# Mutating a minibinder against a Vibrio exonuclease domain-containing protein

The starting design is a 67-residue minibinder with three helices, and the prediction finds no reliable way to seat it on its target. That target is an exonuclease domain-containing protein from Vibrio, of which the sequence here may be a single domain. All structures and binding outcomes below are computed, not measured.

Target sequence: MVIIDIEASGLGVNSFPIEIAWKDPNTNEYESFLIDPTSVDYWDDWDHNAACVHGISFEELALNGIHPIEAAQRLNSQLCGSIAYSDGFGTDTMWLSVLYEAVGIEPTFELRCLYTYMVNNKLSVPLFKSQMLSSKTPHRALPDVEKIVESANISLGVLWASHCEWDLGI

Starting design: GEKKKKLIAEAEKLLEEYFKDMADYYKKNGGNASWLDQAAIFKKFLRKVEKVSKDLGYPFDYKHFKN

Co-folded model of the target and the binder:
């Protein structure tokens, strides 16, 4: 299982993903990449206020981002048969669907809500949210994932010291 | 101010509708759920929030729902 986070061009219905990161909270294996939007001509909804928050220029995406096809294929290879958990399930589902629709391939992994996972496993969502609010959100995909993992581990560590793992998807 | 409070109140009502739509979707589709279909339901919610935000003249930051 992994924690996933996505940065986007904006917050509207026409926004597109620009950065994706995931981390396995049990192995500490991780991935992070930028996505070059220039190969998809209708990916043009650029929100300057969002850019001020995440600090990534359109030029950096064009220069350093990977092709959307490569992004989707990498996720499919790395996460095949796994479950990715998101703390922003609605928006992250939307942004992943925008990626996969542009590429025209099917995902090989599941996306689920982190809060639903916490409730079903009797973890304290209030404690997790309290930990999330205790420091600044970096607004970049990998640092945000790491903050989520740390906040969840603190919630787990109080109650689940005897449980040795997050759901590994085995 | 008052515009922000009204937008938040309307967005919360729309969020409740979204959760109901998702619950109905899962009841109907169970083990055949796709996150592409779920994205469509979320986009419907988001367009409604954007319309309320536009009508009120106050921008909405839906990343608020991550907290």
């Amino acid at each position: 299982m992994v924690i996933i986070d996505i940065e986007a061009s904006g917050l509207g219905v026409n926004s597109f993903p620009i950065e994706i990161a995931w981390k396995d909270p049990n192995t500490n294996e991780y991935e992070s990449f930028l996505i070059d939007p220039t190969s998809v001509d209708y990916w043009d909804d650029w929100d300057h206020n969002a850019a001020c928050v995440h600090g990534i220029s359109f030029e950096e995406l064009a220069l350093n981002g990977i092709h959307p096809i490569e992004a989707a294929q990498r996720l499919n290879s790395q996460l095949c048969g796994s479950i990715a958990y998101s703390d922003g399930f609605g928006t992250d589902t939307m942004w992943l669907s925008v990626l996969y629709e542009a590429v025209g391939i099917e995902p090989t992994f599941e996306l689920r809500c982190l809060y639903t996972y916490m409730v079903n496993n009797k973890l304290s969502v209030p404690l997790f949210k309290s930990q999330m609010l205790s420091s600044k959100t970096p607004h970049r995909a990998l640092p945000d994932v790491e903050k989520i993992v740390e906040s969840a581990n603190i919630s787990l560590g109080v109650l689940w010291a005897s449980h040795c793992e997050w759901d590994l998807g085995i | 101010g008052e515009k922000k409070k009204k937008l938040i109140a309307e967005a919360e009502k729309l969020l409740e509708e979204y959760f109901k739509d998702m619950a109905d979707y899962y009841k109907k589709n169970g083990g055949n759920a796709s996150w592409l279909d779920q994205a469509a339901i979320f986009k419907k919610f988001l367009r409604k929030v954007e319309k309320v935000s536009k009508d009120l003249g106050y921008p909405f930051d839906y990343k608020h729902f991550k907290n």

Each mutant is made from the best design so far, called the parent, and compared with it.

## 1. Y62E

Y62E, in the binder's third helix, leaves computed binding about level. The parent has no dependable pose, so there are no old contacts to compare. In the mutant, Glu62 lies against the target's Asp47, bringing two negative charges together, a pairing that is generally unfavorable. The starting design remains the parent.

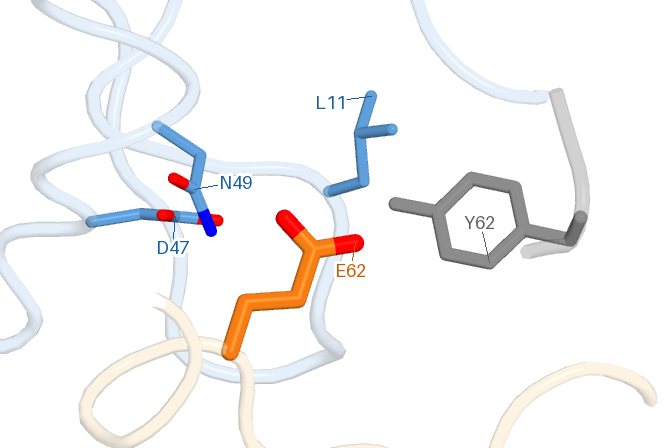
Y62E near target Leu11, Asp47 and Asn49, with the old binder laid onto the new pose, the old side chain in gray, the new one in orange and target residues in blue. These views use one predicted model apiece and draw its polar contacts as dashes; the text goes by what most predictions agree on, which may be fewer bonds.

## 2. W35L

With W35L, in the second helix, predicted affinity rises sharply. The binder now has a defined position, with Leu35 nestled against the target's Thr93, Leu96, Ser97, Tyr100 and Pro107. This largely nonpolar patch on a helix and nearby loop probably accommodates a compact, branched side chain better than tryptophan's broad ring. The mutant becomes the parent.

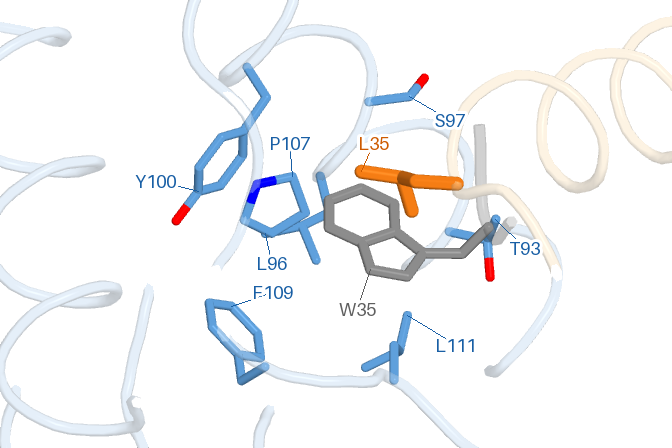
W35L among target Thr93, Leu96, Ser97, Tyr100 and Pro107.

## 3. L46F

The L46F mutant is a poorer predicted binder. Leu46, farther along the second helix, rests on the target's Gly12, Val13 and Met94. Phe46 keeps these neighbors and also reaches Leu11, so more contact does not mean a better fit. The rigid ring may be too bulky to settle against this loop. Leu46 stays.

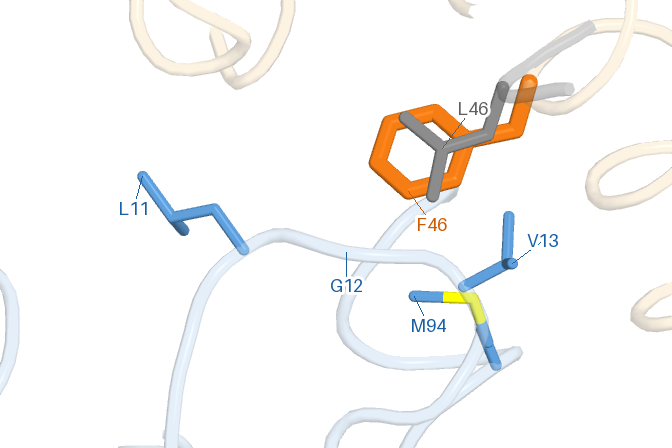
L46F beside target Leu11, Gly12, Val13 and Met94.

## 4. Y26P/A39S/K43L/L46F

Y26P/A39S/K43L/L46F brings a large predicted loss, and the binder no longer docks convincingly. In the parent, Tyr26 grazes the target's Phe89, Ala39 sits on Thr93, Lys43 lies along Met94, and Leu46 meets Gly12, Val13 and Met94. Proline could disrupt the first helix, while the other mutations alter the second helix's binding face. L46F is unfavorable alone, but the individual shares of this larger loss are unknown. The parent is kept.

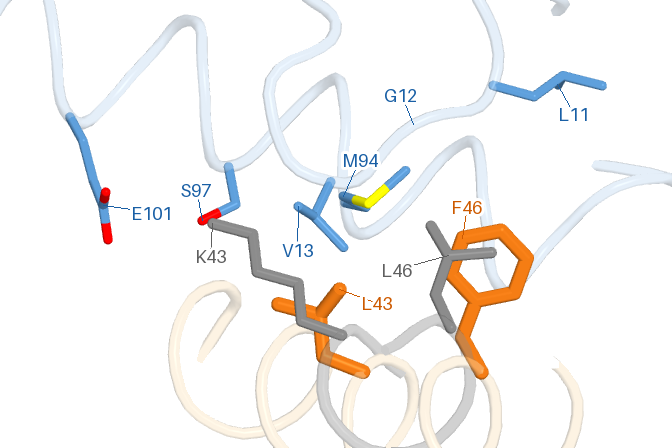
L46F and K43L, with target Leu11, Gly12, Val13, Met94, Ser97 and Glu101.

## 5. K4E

Reversing a charge in the first helix with K4E makes no appreciable difference to predicted affinity. Neither residue has a lasting contact with the target. Elsewhere, binder Arg47 comes to rest on target Val13, and binder Lys66 loses its salt bridge to target Asp5, with no net benefit. K4E is not carried forward.

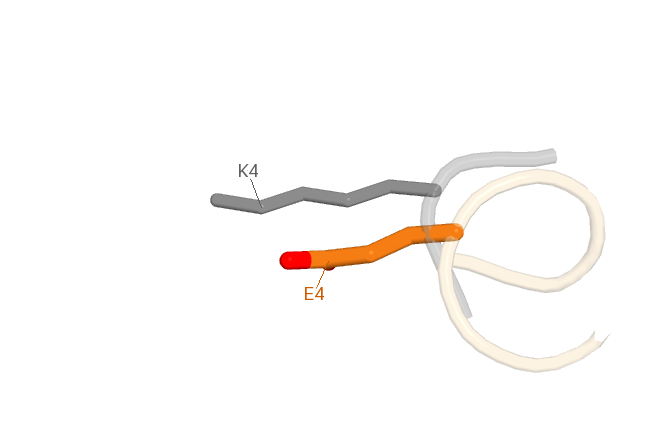
K4E, with no target residue close enough to be drawn.

## 6. K63D

K63D, in the third helix, is on a par with the parent by the score. Lys63 only brushes the target's His139, and Asp63 finds no consistent partner, so there seems to be little at stake. Again binder Arg47 picks up Val13 and Lys66 lets go of Asp5. The parent is unchanged.

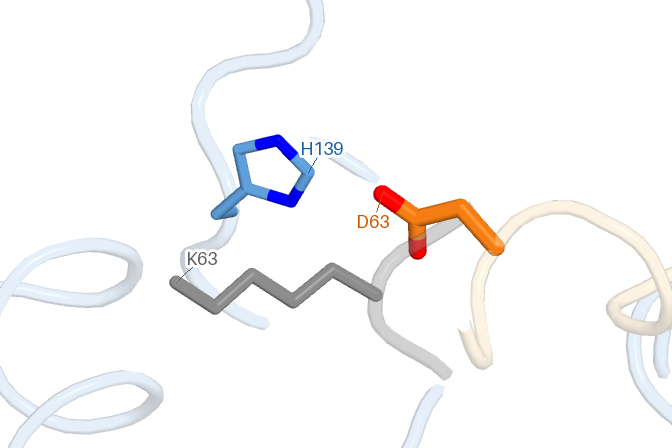
K63D and target His139, with the old binder laid onto the new pose.

## 7. K66R

Computed binding holds steady with K66R. Lys66, near the end of the third helix, forms salt bridges with the target's Asp5 and Glu7. Arginine keeps the positive charge but only skims Asp5, Asp87, Gly88 and Thr91. Since the bridges go at no clear cost, they probably contribute little. The parent retains Lys66.

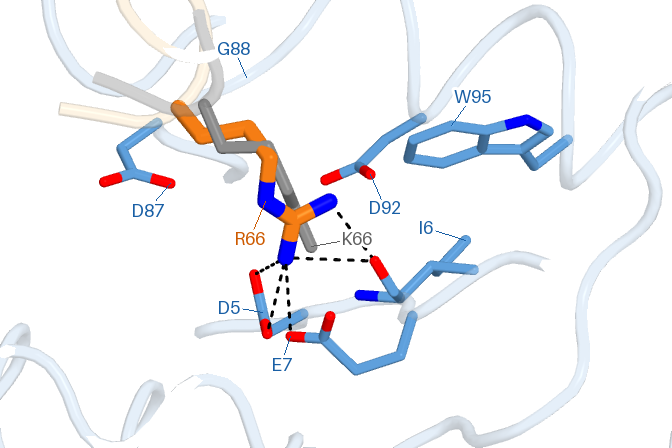
K66R near target Asp5, Glu7, Asp87 and Gly88.

## 8. L36V/Q38F/A39G/L46Q

Computed binding goes down steeply with L36V/Q38F/A39G/L46Q, and the mutant's placement becomes uncertain. In the parent, Leu36 leans on the target's Glu101, Gln38 lightly touches Phe89 and Thr93, Ala39 meets Thr93, and Leu46 covers Gly12, Val13 and Met94. Valine and glycine both favor a helix less than the residues they replace, and glutamine brings a polar group to a nonpolar contact. Any of these could contribute, and the set is dropped.

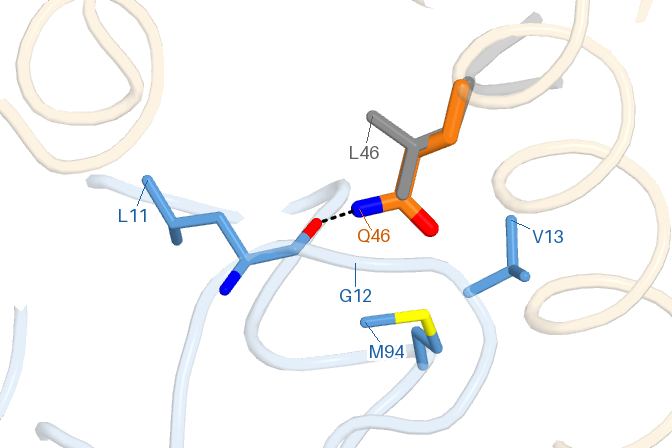
L46Q beside target Leu11, Gly12, Val13 and Met94.

## 9. Y62H

Y62H gives neither a predicted gain nor a loss. Binder Tyr62 lies against the target's Leu11, and His62 does the same. A smaller, more polar ring apparently serves this loop contact equally well. Tyr62 stays.

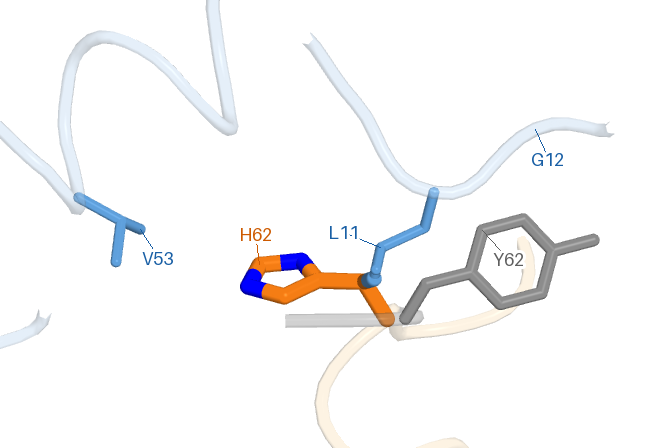
Y62H near target Leu11, Gly12 and Val53.

## 10. A39F/K43R/L46Q/E50D

The A39F/K43R/L46Q/E50D mutant is far inferior by the score and has no well-defined binding position. The mutations run down one face of the second helix. In the parent, Ala39 meets the target's Thr93, Lys43 and Leu46 flank Met94, and Leu46 and, faintly, Glu50 reach Gly12 and Val13. Phenylalanine may not fit where alanine sits so close to the target helix, but no mutation is isolated here. None is kept.

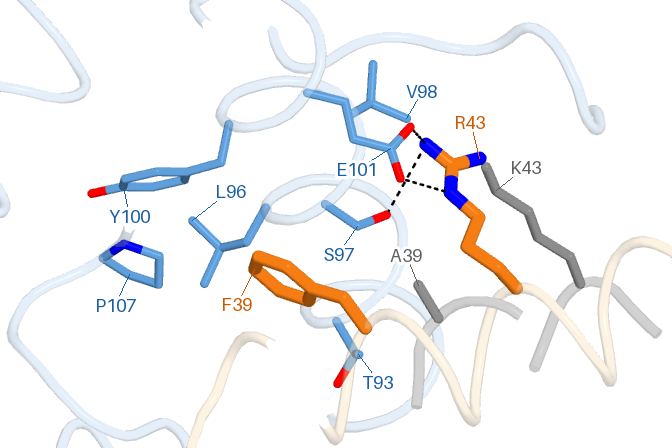
A39F and K43R facing target Thr93, Leu96, Ser97, Val98, Tyr100 and Glu101.

## 11. Y26W

Predicted affinity is essentially unchanged by Y26W. Tyr26, in the first helix, makes only glancing contact with the target's Phe89, whereas the larger Trp26 rests firmly on it. Stacking aromatic surfaces is often useful, and the contacts do not explain why it brings nothing here. The parent keeps Tyr26.

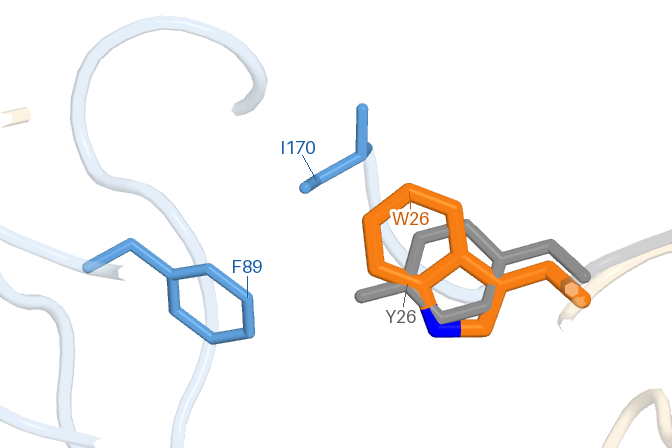
Y26W with target Phe89 and Ile170.

## 12. L35Q

L35Q makes a much poorer predicted binder. Leu35 fits closely against the target's Thr93, Leu96, Ser97, Tyr100 and Pro107, while Gln35 loses Tyr100 and keeps only a weak touch on the rest. Glutamine is similar in size, but its polar amide is costly to bury. Together with the tryptophan result, this suggests that the patch needs both nonpolar character and the right shape. Leu35 is retained.

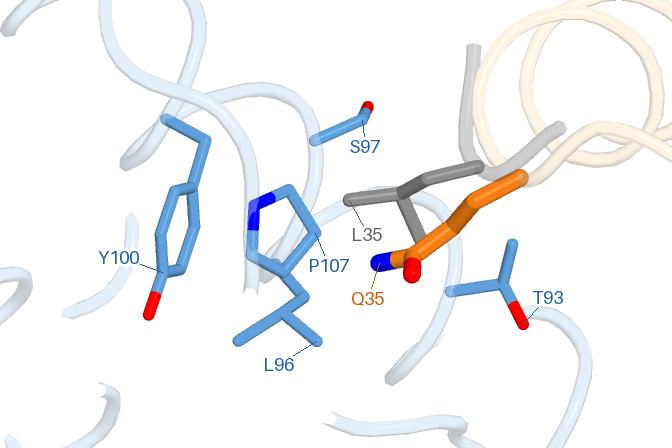
L35Q among target Thr93, Leu96, Ser97, Tyr100 and Pro107.

## 13. L46A

With L46A, computed binding stays roughly where it was. Ala46 gives up leucine's contacts with the target's Gly12 and Met94 and just reaches Val13. Meanwhile, binder Arg47 and Glu50 close onto Val13, Tyr62 meets Thr91, and Lys66 loses its bridge to Asp5. The new packing may compensate for the smaller side chain, so this position seems to tolerate less bulk better than the added bulk of phenylalanine. The parent stands.

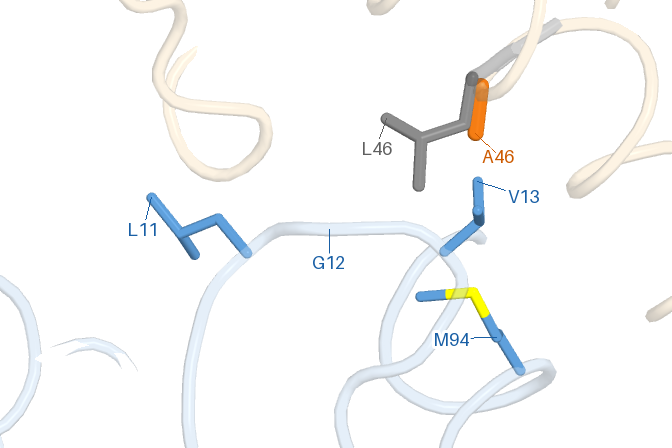
L46A beside target Leu11, Gly12, Val13 and Met94.

## 14. K63T

The K63T mutant is neither a better nor a poorer predicted binder. Lysine's faint contact with target His139 disappears, and Thr63 makes no regular contact in its place. The bridge from binder Lys66 to Asp5 is again lost without evident penalty. As with aspartate, the result suggests that this parent has little need of a positive charge at position 63. The mutation is set aside.

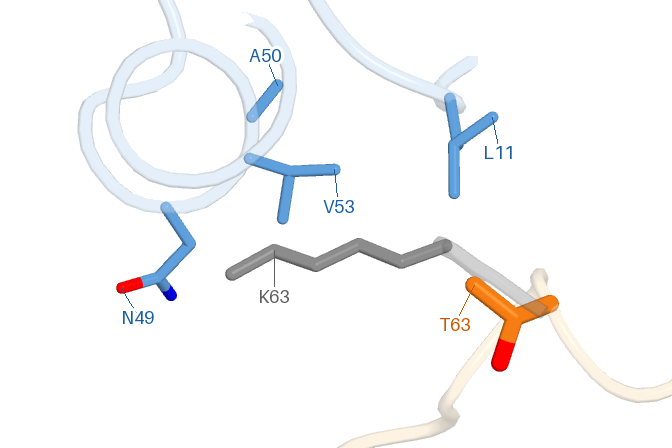
K63T with target Leu11, Asn49, Ala50 and Val53.

## 15. G1S/F19K/L36R/K63D

G1S/F19K/L36R/K63D gives a clear predicted gain. Where Leu36 simply lay against the target's Glu101, Arg36 forms a salt bridge with it, giving an acidic residue a complementary partner. Positions 1 and 19 have no persistent target contact before or after, Asp63 drops the light touch on His139, and Lys66 loses its bridge to Asp5.

The new bridge is the most plausible explanation, especially as K63D alone is neutral. However, L36R is not tested alone, and indirect effects of the others cannot be excluded. All four mutations pass into the new parent.

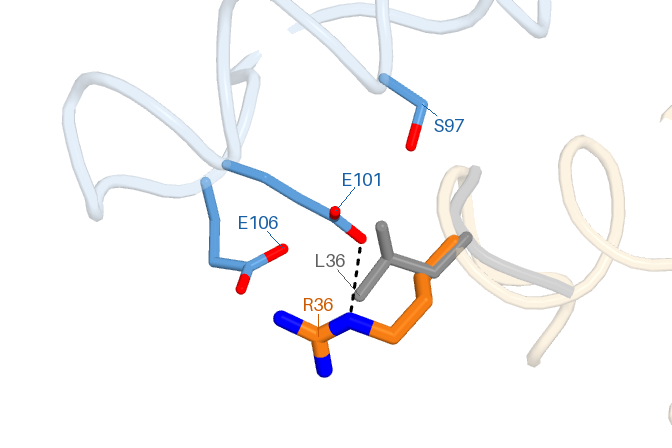
L36R with target Ser97, Glu101 and Glu106.

## 16. K66R

On this parent, K66R makes computed binding go up. Both Lys66 and Arg66 only skirt the target's Asp87 and Gly88, so their contacts do not account for the gain. The same mutation is neutral in mutant 7, which suggests that its effect depends on the rest of the binder. It is carried forward.

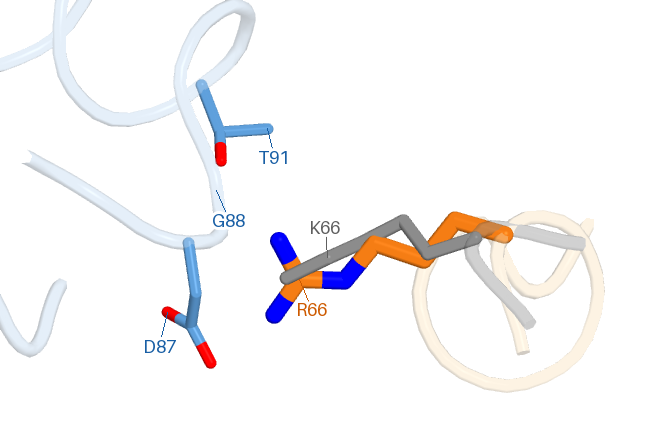
K66R near target Asp87, Gly88 and Thr91.

## The best design and what the target wants

Mutant 16 is the best design, carrying G1S/F19K/W35L/L36R/K63D/K66R. It is a far better predicted binder than the start, and its interface is modelled with confidence.

Final design: SEKKKKLIAEAEKLLEEYKKDMADYYKKNGGNASLRDQAAIFKKFLRKVEKVSKDLGYPFDYDHFRN

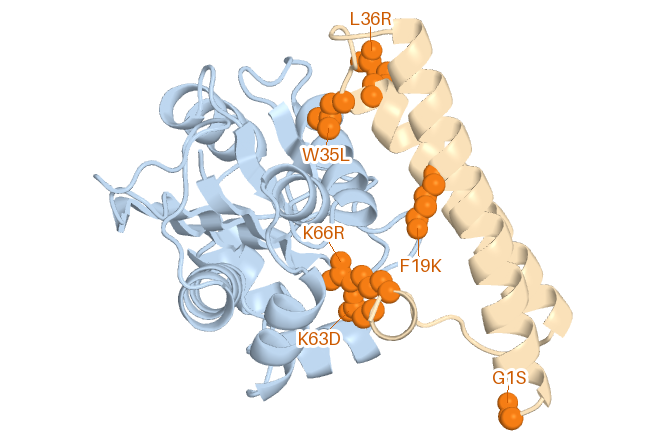
The whole final complex, with the target in pale blue, the binder in pale orange and the side chains that differ from the start as orange spheres.

The predictions favor a binder that lays its second helix along the target helix bearing Thr93 to Glu101 and extends to the loop at Leu11 to Val13. The clearest preference is at binder position 35, where a medium-sized aliphatic side chain, leucine, fits against Thr93, Leu96, Ser97, Tyr100 and Pro107. Next to it, arginine at 36 complements target Glu101, although its benefit is seen only in combination.

Farther along the binder, the small Ala39 meets target Thr93, the aromatic Phe42 covers Gly90, Thr91 and Met94, and Lys43 lies on Met94. These residues are never varied alone, so their exact requirements remain open. At position 46, facing the target loop, leucine or alanine serves. Binder Arg47 and Glu50 both rest on target Val13, and Glu50 also hydrogen-bonds to its backbone.

From the third helix, Tyr62 contacts target Thr91, and Asp63 now lies against Leu11. Substitutions at these positions make little difference alone, while arginine at 66 is favored only in the later background.

The predictions argue against tryptophan or glutamine at 35, phenylalanine at 46, and combinations that replace Ala39 and Leu46 along with other interface residues, all of which lose the pose. Added contact alone is a poor guide, since reaching target Phe89 more firmly brings no predicted gain.